# Designing a minibinder for a Bacillus thioesterase domain-containing protein

The target is a thioesterase domain-containing protein from Bacillus.

Target sequence: MDKRMKRVKETITVVANLQCDYIKQVEIGERLRVYVKPEKVGSSSLILHYLGENEQQEPCFTGSVTMVQINKETGAPVPFTEEEKRDISSSTK

Starting binder: SSLTVTAEGLDIVVRPVKPEEVDVPPDVRAYDVVVRPAPGSKARKLKRVPRKRRPVPIMIAANVAANGMDPDAIERLMEQIRRFLAQ

Predicted starting complex, target first:
Amino acid sequence: MDKRMKRVKETITVVANLQCDYIKQVEIGERLRVYVKPEKVGSSSLILHYLGENEQQEPCFTGSVTMVQINKETGAPVPFTEEEKRDISSSTK
Amino acid sequence: SSLTVTAEGLDIVVRPVKPEEVDVPPDVRAYDVVVRPAPGSKARKLKRVPRKRRPVPIMIAANVAANGMDPDAIERLMEQIRRFLAQ
């Protein structure tokens, strides 16, 4: 915990790209089930893939988000540690 | 436990789905997401989210939940999305 708190203090994750393909209209107040999986884990970047389904299990959207870990002050990319890469690729915490 | 994120007059409520409730591979996580009016918001503000962009707040909420719900990361992601949606 202490080591993770230190890295959280010094680094941030920013969204570098967001893509969304709209399949079916989503109403305000509608509950969606969103499935998320890692698509690619780079040195300091992460691409997550998304699939959203309505209550009838119909696809409503797919998408991806690219995130980059950077130093808060310099903006320079900060590589993930091996532990961080392992945590990103696992649903177990 | 669930997460509520408020942006652009909307409450975005995210509940992680327990692994035993879904049949998915181990690297897949699932979240139940609802987007609804924030308390005190009027229906007029809800129309500011264009139909084709409605999944974007849902994706962001799931993204935040998947990345460990760090409050600072949450706020930065929400700010980026606010700018994107305000176009």
């Amino acid at each position: 915990m202490d080591k993770r708190m230190k890295r959280v203090k010094e680094t941030i994750t920013v969204v570098a790209n967001l893509q969304c393909d709209y399949i079916k209209q989503v109403e305000i107040g509608e509950r969606l089930r969103v499935y998320v999986k890692p698509e690619k884990v780079g040195s300091s970047s992460l691409i997550l893939h998304y699939l959203g389904e309505n209550e009838q299990q119909e696809p409503c959207f797919t998408g991806s988000v690219t995130m980059v870990q950077i130093n808060k002050e310099t903006g320079a990319p900060v590589p993930f540690t091996e532990e961080e890469k392992r945590d990103i690729s696992s649903s177990t915490k | 436990s669930s997460l509520t994120v408020t942006a652009e007059g909307l409450d975005i409520v995210v509940r992680p789905v327990k692994p035993e409730e879904v049949d998915v591979p181990p690297d897949v996580r699932a979240y139940d997401v609802v987007v609804r009016p924030a308390p005190g918001s009027k229906a007029r503000k809800l129309k500011r989210v264009p139909r084709k962009r409605r999944p974007v707040p849902i994706m962001i909420a799931a993204n935040v939940a998947a990345n460990g719900m760090d409050p600072d990361a949450i706020e930065r992601l929400m700010e980026q999305i606010r700018r994107f949606l305000a176009q």

All structures and outcomes here are computed predictions of the binding interface, and none has been measured.

## Design 1

Lys52Ala + Arg54His + Gln80Leu leaves predicted performance about unchanged. In the binder's first helix, Lys52 only grazes the target, as does its replacement. Nearby His54 gives up arginine's salt bridge to target Glu27 and hydrogen bond to the target Val26 backbone, while Leu80, in the second helix, leaves target Val15. These contacts seem dispensable here, and the starting binder remains the parent.

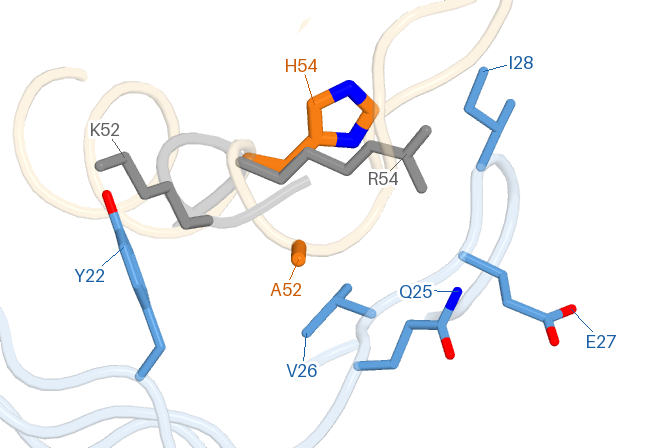
Arg54His and Lys52Ala near target Tyr22, Val26 and Glu27, with old side chains gray, new ones orange and target residues blue. Here and below, any dashes link polar atoms that lie close in one sampled model; the description keeps to bonds found in a majority of the models.

## Design 2

Pro55Lys + Pro57Ile + Ile58Pro outperforms the parent in silico and replaces it. In the first helix, Ile57 reaches target Val26 and Ile28, where proline had no stable contact. Pro58 keeps target Phe61 and adds Tyr22 and Val26, while Lys55 keeps only target Tyr22. Relocating the prolines, which constrain the backbone, may seat the helix better on this nonpolar patch, though no single substitution can be credited.

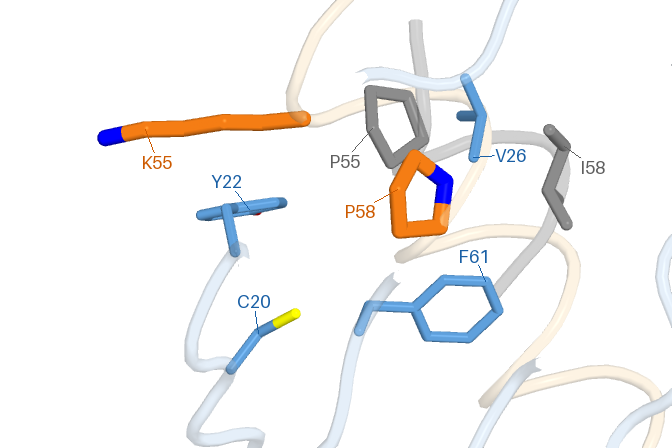
Ile58Pro and Pro55Lys beside target Tyr22, Val26 and Phe61, with the old binder overlaid on the new pose.

## Design 3

Asp27Lys + Asn63Tyr makes no appreciable difference in silico. Binder loop position 27 only skims target Pro38 and Ser89 with either charge. Tyr63, in the first helix, rests against target Val15, but the added contact does not earn the pair a place.

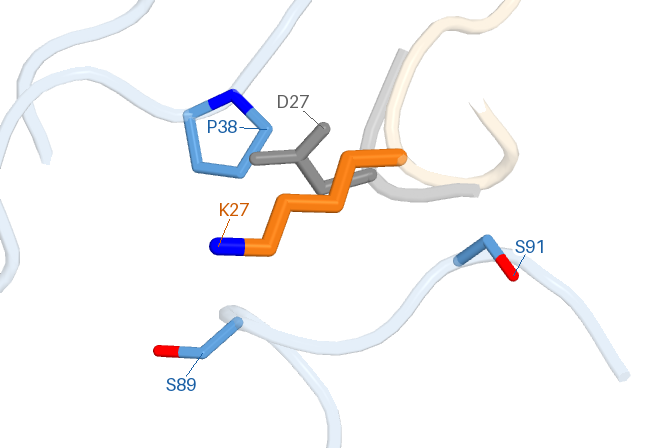
Asp27Lys near target Pro38, Ser89 and Ser91.

## Design 4

Arg29Met + Asn63Gln performs much like the parent, which stays. In the binder's third strand, Met29 removes a positive charge near target Lys93 and retains the backbone hydrogen bond to target Val36, which needs no particular side chain. Gln63 settles against target Val15 and Leu18, again without net benefit.

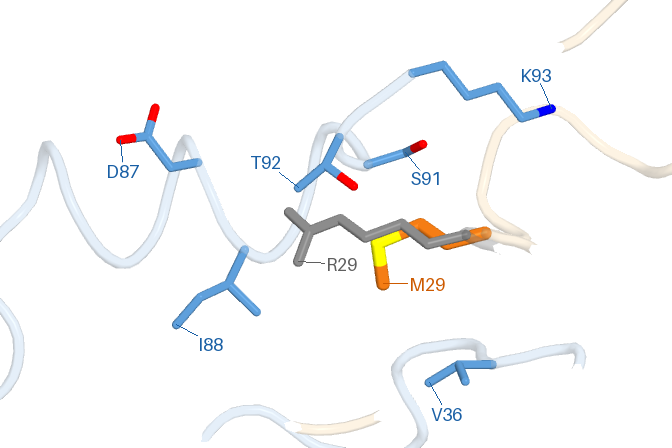
Arg29Met near target Val36, Ser91 and Lys93.

## Design 5

Tyr31Glu + Ala65Ile is expected to hurt badly and is dropped. No reliable binding arrangement emerges, so any explanation is tentative. In the parent, third-strand Tyr31 pairs its backbone with target Val34, and first-helix Ala65 touches that same valine. A charge or extra bulk could be hard to accommodate there.

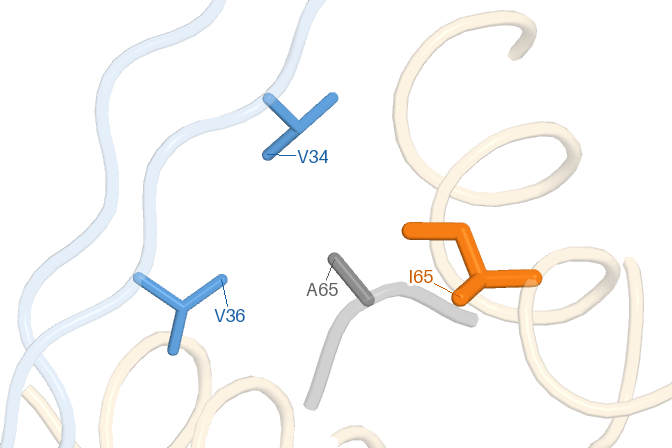
Ala65Ile near target Val34 and Val36, with the variant overlaid on the earlier pose.

## Design 6

Ile57Trp + Ala62Phe + Arg76Leu underperforms in silico and is set aside. Phe62, in the first helix, extends alanine's contact with target Tyr50 to Val36 and Val65, but Trp57 loses target Val26 and Ile28. Second-helix Leu76 still touches target Ile12. The larger rings may unseat the first helix, since binder residues 58, 61 and 65 also lose contacts.

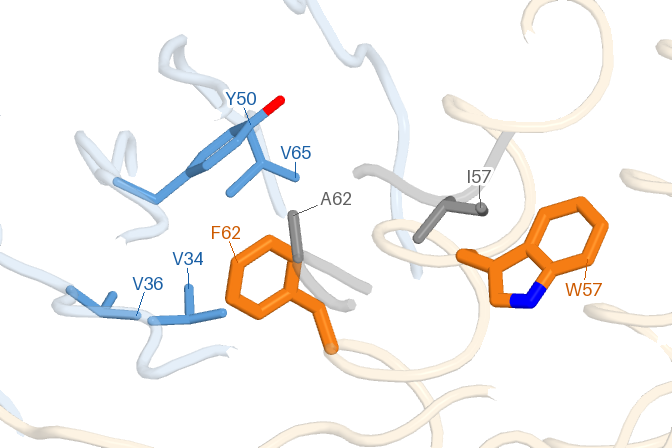
Ala62Phe and Ile57Trp with target Val36, Tyr50 and Val65, the old binder overlaid on the new pose.

## Design 7

Val35Ile + Ala61Pro is expected to hurt, so the parent stands. Ile35 preserves the third strand's backbone bond to target Gly29. Pro61 loses alanine's contact with target Phe61, and the binder moves, separating its residues 55 and 57 from their partners. Proline lacks a backbone hydrogen-bond donor and may distort the first helix here.

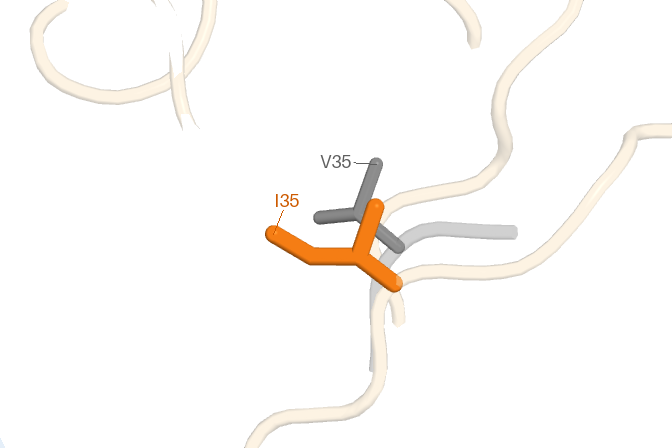
Val35Ile, with no target residue close enough to draw.

## Design 8

Val17Asp + Arg54Tyr + Asn67Ile also underperforms in silico and is discarded. Loop residue Asp17 turns a packing contact with target Arg33 into a salt bridge, and Tyr54 trades target Gln25 for Tyr22 and Val26. First-helix Ile67 makes only glancing contact. The binder repositions, but these seemingly favorable contacts do not explain the decline.

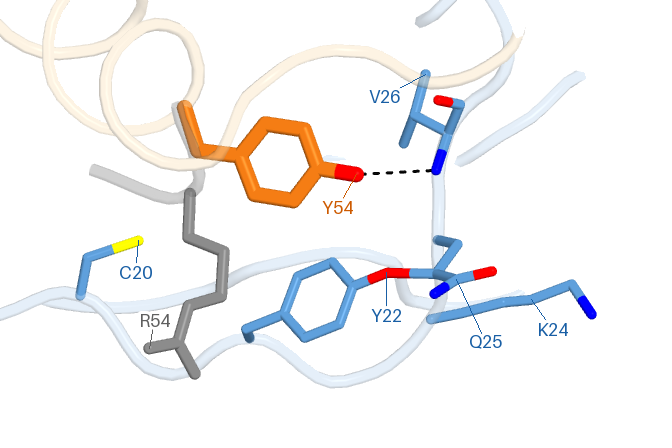
Arg54Tyr near target Tyr22, Gln25 and Val26, with the old binder overlaid on the new pose.

## Design 9

With Asp32Glu + Lys55Arg, the prediction hardly moves, and the parent is retained. Both charges are conserved. The longer third-strand Glu32 switches its salt bridge from target Arg33 to Arg31, while Arg55 sits more loosely against target Tyr22.

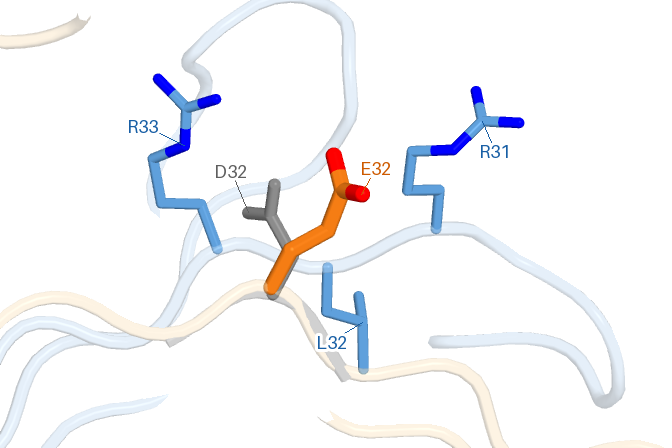
Asp32Glu beside target Arg31 and Arg33.

## Design 10

Val34Ile + Arg53Lys + Ala62Lys is expected to hurt and is not kept. Third-strand Ile34 retains target Gly29 and Arg31, and first-helix position 53 stays off the interface. Lys62 leaves target Tyr50 for Val15, Val65 and Met67, bringing a charge near nonpolar residues. As with Phe62, neighboring binder residues lose contacts, suggesting little room here.

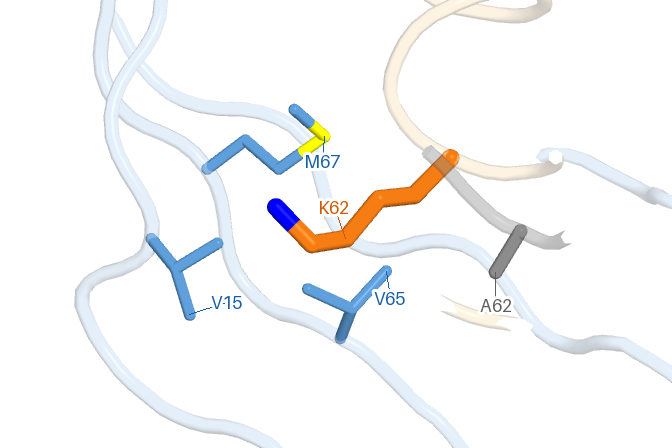
Ala62Lys near target Val15, Val65 and Met67, with the old binder overlaid on the new pose.

## Design 11

Pro58Trp + Arg76Phe outperforms the parent in silico and is carried forward. The binder adopts a different position, with Trp58 lying against target Val34, Val36, His49, Tyr50 and Val65 and hydrogen bonding to that tyrosine. Phe76 expands arginine's contact with target Ile12 to include Val14 and Ile70, a nonpolar cluster suited to an aromatic ring. This comparison cannot separate their contributions.

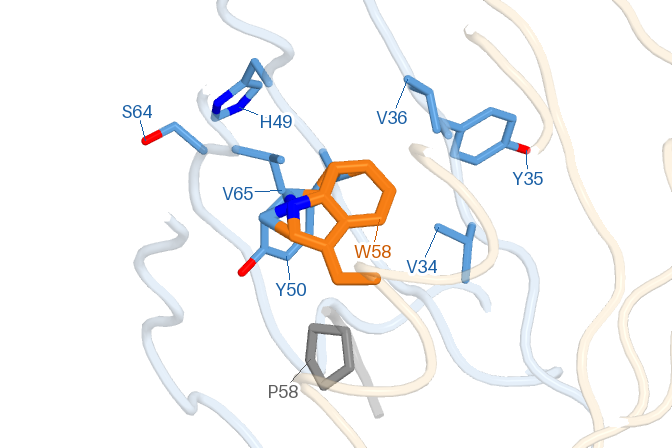
Pro58Trp among target Val34, Val36, Tyr50 and Val65, with the old binder overlaid on the new pose.

## Design 12

Val33Arg + Val49Ile underperforms severely in silico and is abandoned. Third-strand Val33 pairs with the target Leu32 backbone and touches target Val34, whereas Arg33 does neither. In a binder loop, Ile49 loses valine's backbone bond to target Val26. The binder is displaced, plausibly because these closely paired segments cannot accept the added charge or bulk.

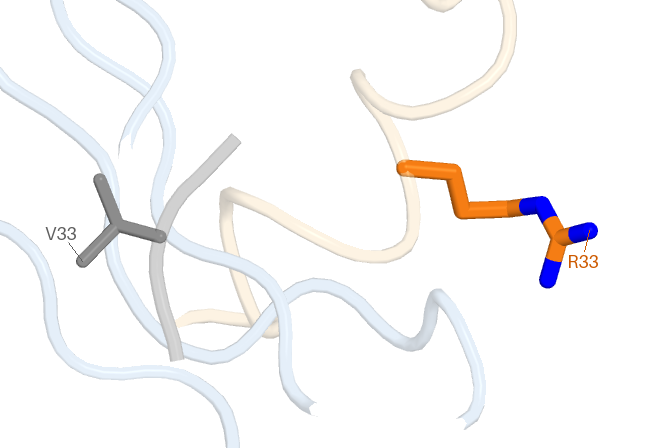
Val33Arg, with the old binder overlaid on the new pose and no target residue close enough to draw.

## Design 13

Trp58Pro is expected to help and gives the new parent. Proline touches target Leu18 and Tyr50, surrendering tryptophan's broader packing and hydrogen bond. Its compact ring may fit the helix against the target better.

The binder now differs from design 2 only by Arg76Phe. Since both intervening steps improve the prediction, that substitution is favorable on its own.

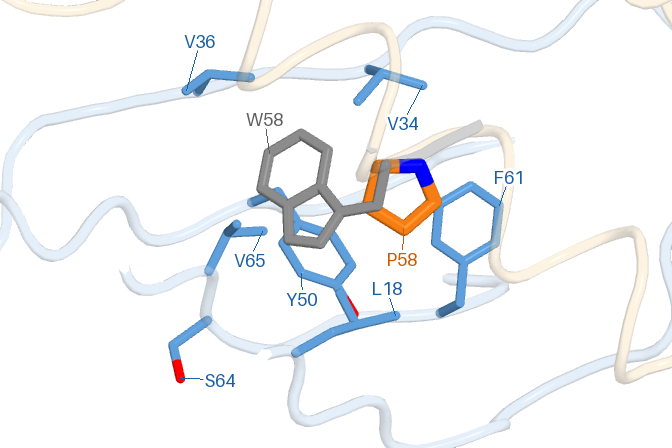
Trp58Pro near target Leu18, Val36 and Tyr50.

## Design 14

Phe76Trp is expected to hurt greatly, and phenylalanine stays. Tryptophan fails to hold target Ile12, Val14 and Ile70, and the binder shifts, losing distant contacts too, including its Lys47 backbone bond to target Ile28. The cluster appears to suit a single ring, with the larger indole fitting poorly.

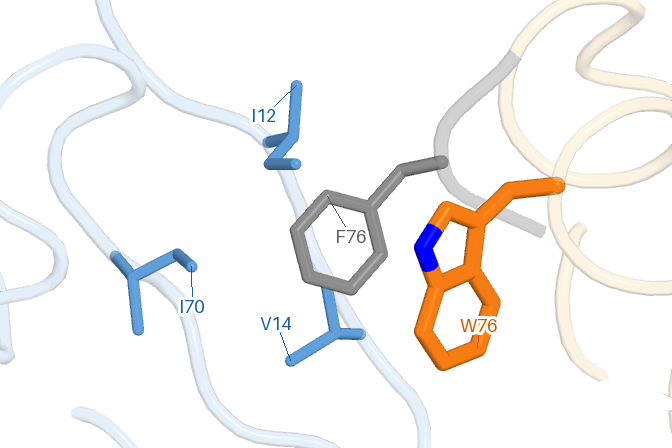
Phe76Trp beside target Ile12, Val14 and Ile70.

## Design 15

Val17Phe + Tyr31Lys + Arg51Met falls far below the parent in silico and is dropped. The binder moves and all three positions disengage: 17 from target Arg33, 31 from target Val34 and Val36, and first-helix 51 from target Tyr22. Both charged replacements of Tyr31 accompany large declines, hinting that its ring matters, though neither is tested alone.

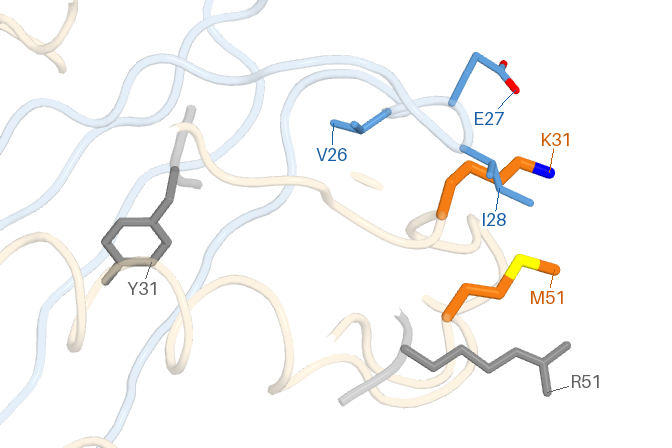
Tyr31Lys and Arg51Met with target Val26, Glu27 and Ile28, the old binder overlaid on the new pose.

## Design 16

Ile57Met + Asn67Lys underperforms by a wide margin in silico, leaving the parent in place. Met57 keeps target Phe61 and adds Leu32. Lys67 exchanges asparagine's hydrogen bond to the target Thr13 backbone for bonds to target Thr11 and Gln69. Binder Arg54 and Ala66 lose contacts, but the size of the decline remains unexplained.

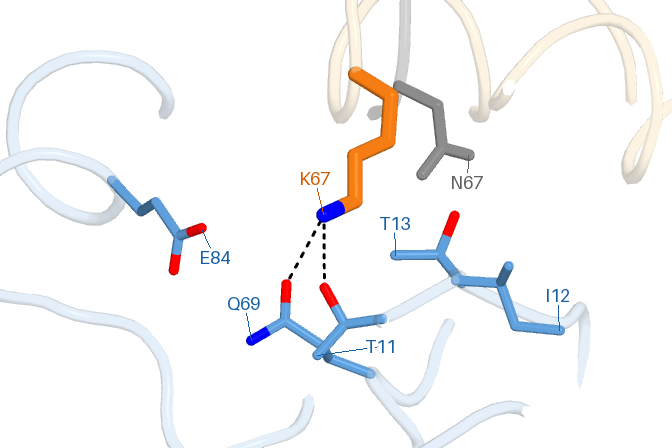
Asn67Lys near target Thr11, Thr13 and Gln69.

## Design 17

Arg51Lys + Arg54Ile + Asp72Glu is predicted to be roughly neutral and is not adopted. Lys51 keeps the backbone bond to target Tyr22, and second-helix Glu72 keeps the salt bridge to target Lys72. Ile54 loses a hydrogen bond to the target Lys24 backbone but still covers target Tyr22, Val26 and Phe61, suggesting that nonpolar contact suffices.

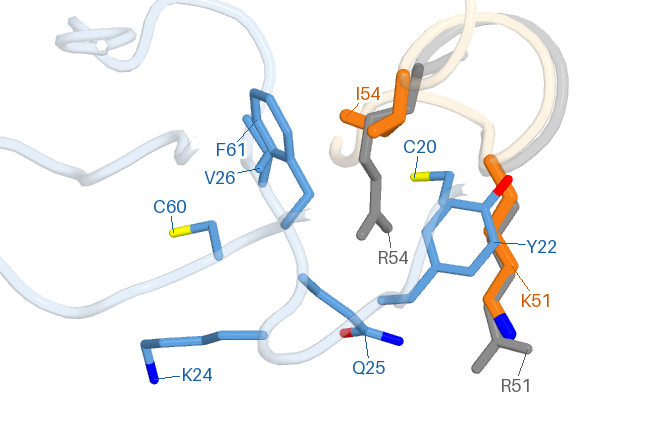
Arg54Ile and Arg51Lys near target Tyr22, Lys24, Val26 and Phe61.

## Design 18

Arg48Ala + Gln80Arg is expected to hurt substantially and is discarded. Arg80 preserves glutamine's hydrogen bond to the target Val15 backbone. Loop residue Ala48 cannot reproduce arginine's packing and hydrogen bond with target Gln25, and the binder moves. Arg48 may anchor this loop, although the added charge at 80 could also contribute.

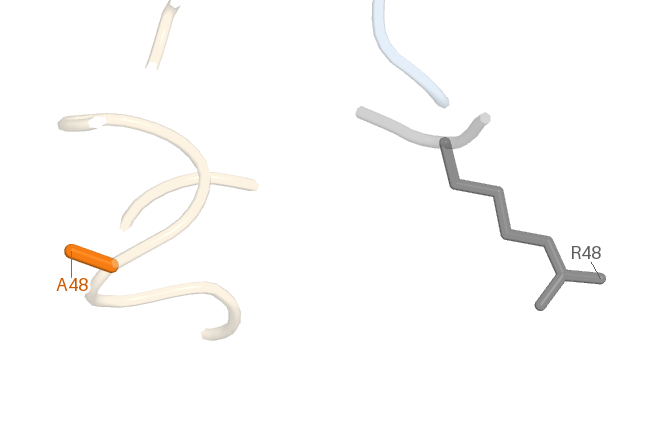
Arg48Ala, with the old binder overlaid on the new pose and no target residue close enough to draw.

## Design 19

Asp32Thr + Arg54Ile is level with the parent in silico, so neither is carried forward. Thr32 still touches target Arg31 but forfeits the salt bridges to target Arg31 and Arg33, perhaps of little value at an exposed site. Ile54 again preserves the nonpolar contacts.

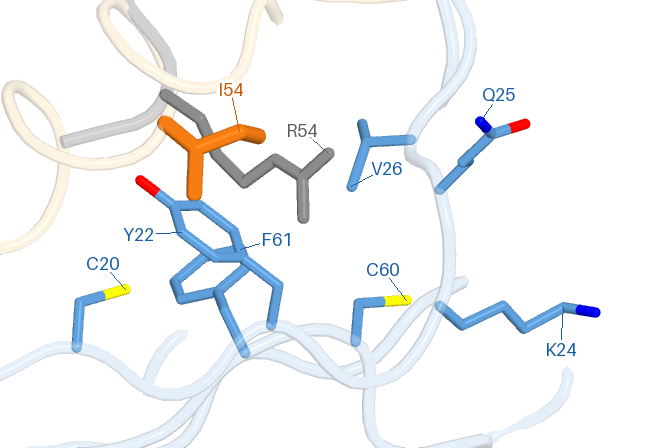
Arg54Ile beside target Tyr22, Val26 and Phe61.

## What the predictions favor

Design 13 is the best overall and far outperforms the starting binder in silico. Its net substitutions are Pro55Lys + Pro57Ile + Ile58Pro + Arg76Phe.

Final binder: SSLTVTAEGLDIVVRPVKPEEVDVPPDVRAYDVVVRPAPGSKARKLKRVPRKRRKVIPMIAANVAANGMDPDAIEFLMEQIRRFLAQ

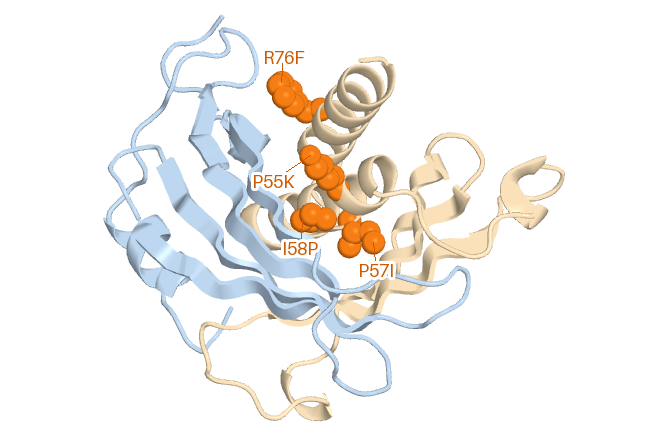
The final complex, with the target pale blue, the binder pale orange and side chains that differ from the start as orange spheres.

The predictions favor preserving backbone pairing, both from binder residues 29, 31, 33 and 35 to target Val36, Val34, Leu32 and Gly29, and from binder residues 47 and 49 to target Ile28 and Val26. Tyr31, Val33, Arg48, Val49 and Asn67 in the binder are best retained, although the evidence comes from combined substitutions.

The clearest side-chain preferences are phenylalanine at binder position 76, against target Ile12, Val14 and Ile70, and proline over tryptophan at 58, against target Leu18 and Tyr50. The first helix also appears to suit isoleucine at 57, facing target Phe61, and alanine at 61, 62 and 65. Binder position 54 accepts arginine or isoleucine, and 32 need not be charged.

The modelled interface disfavors tryptophan at binder position 76 and, less certainly, charges at 31 or 33, proline at 61 and bulk at 57, 62 or 65. Extra contacts appear useful only when the paired strands and both helices stay well seated.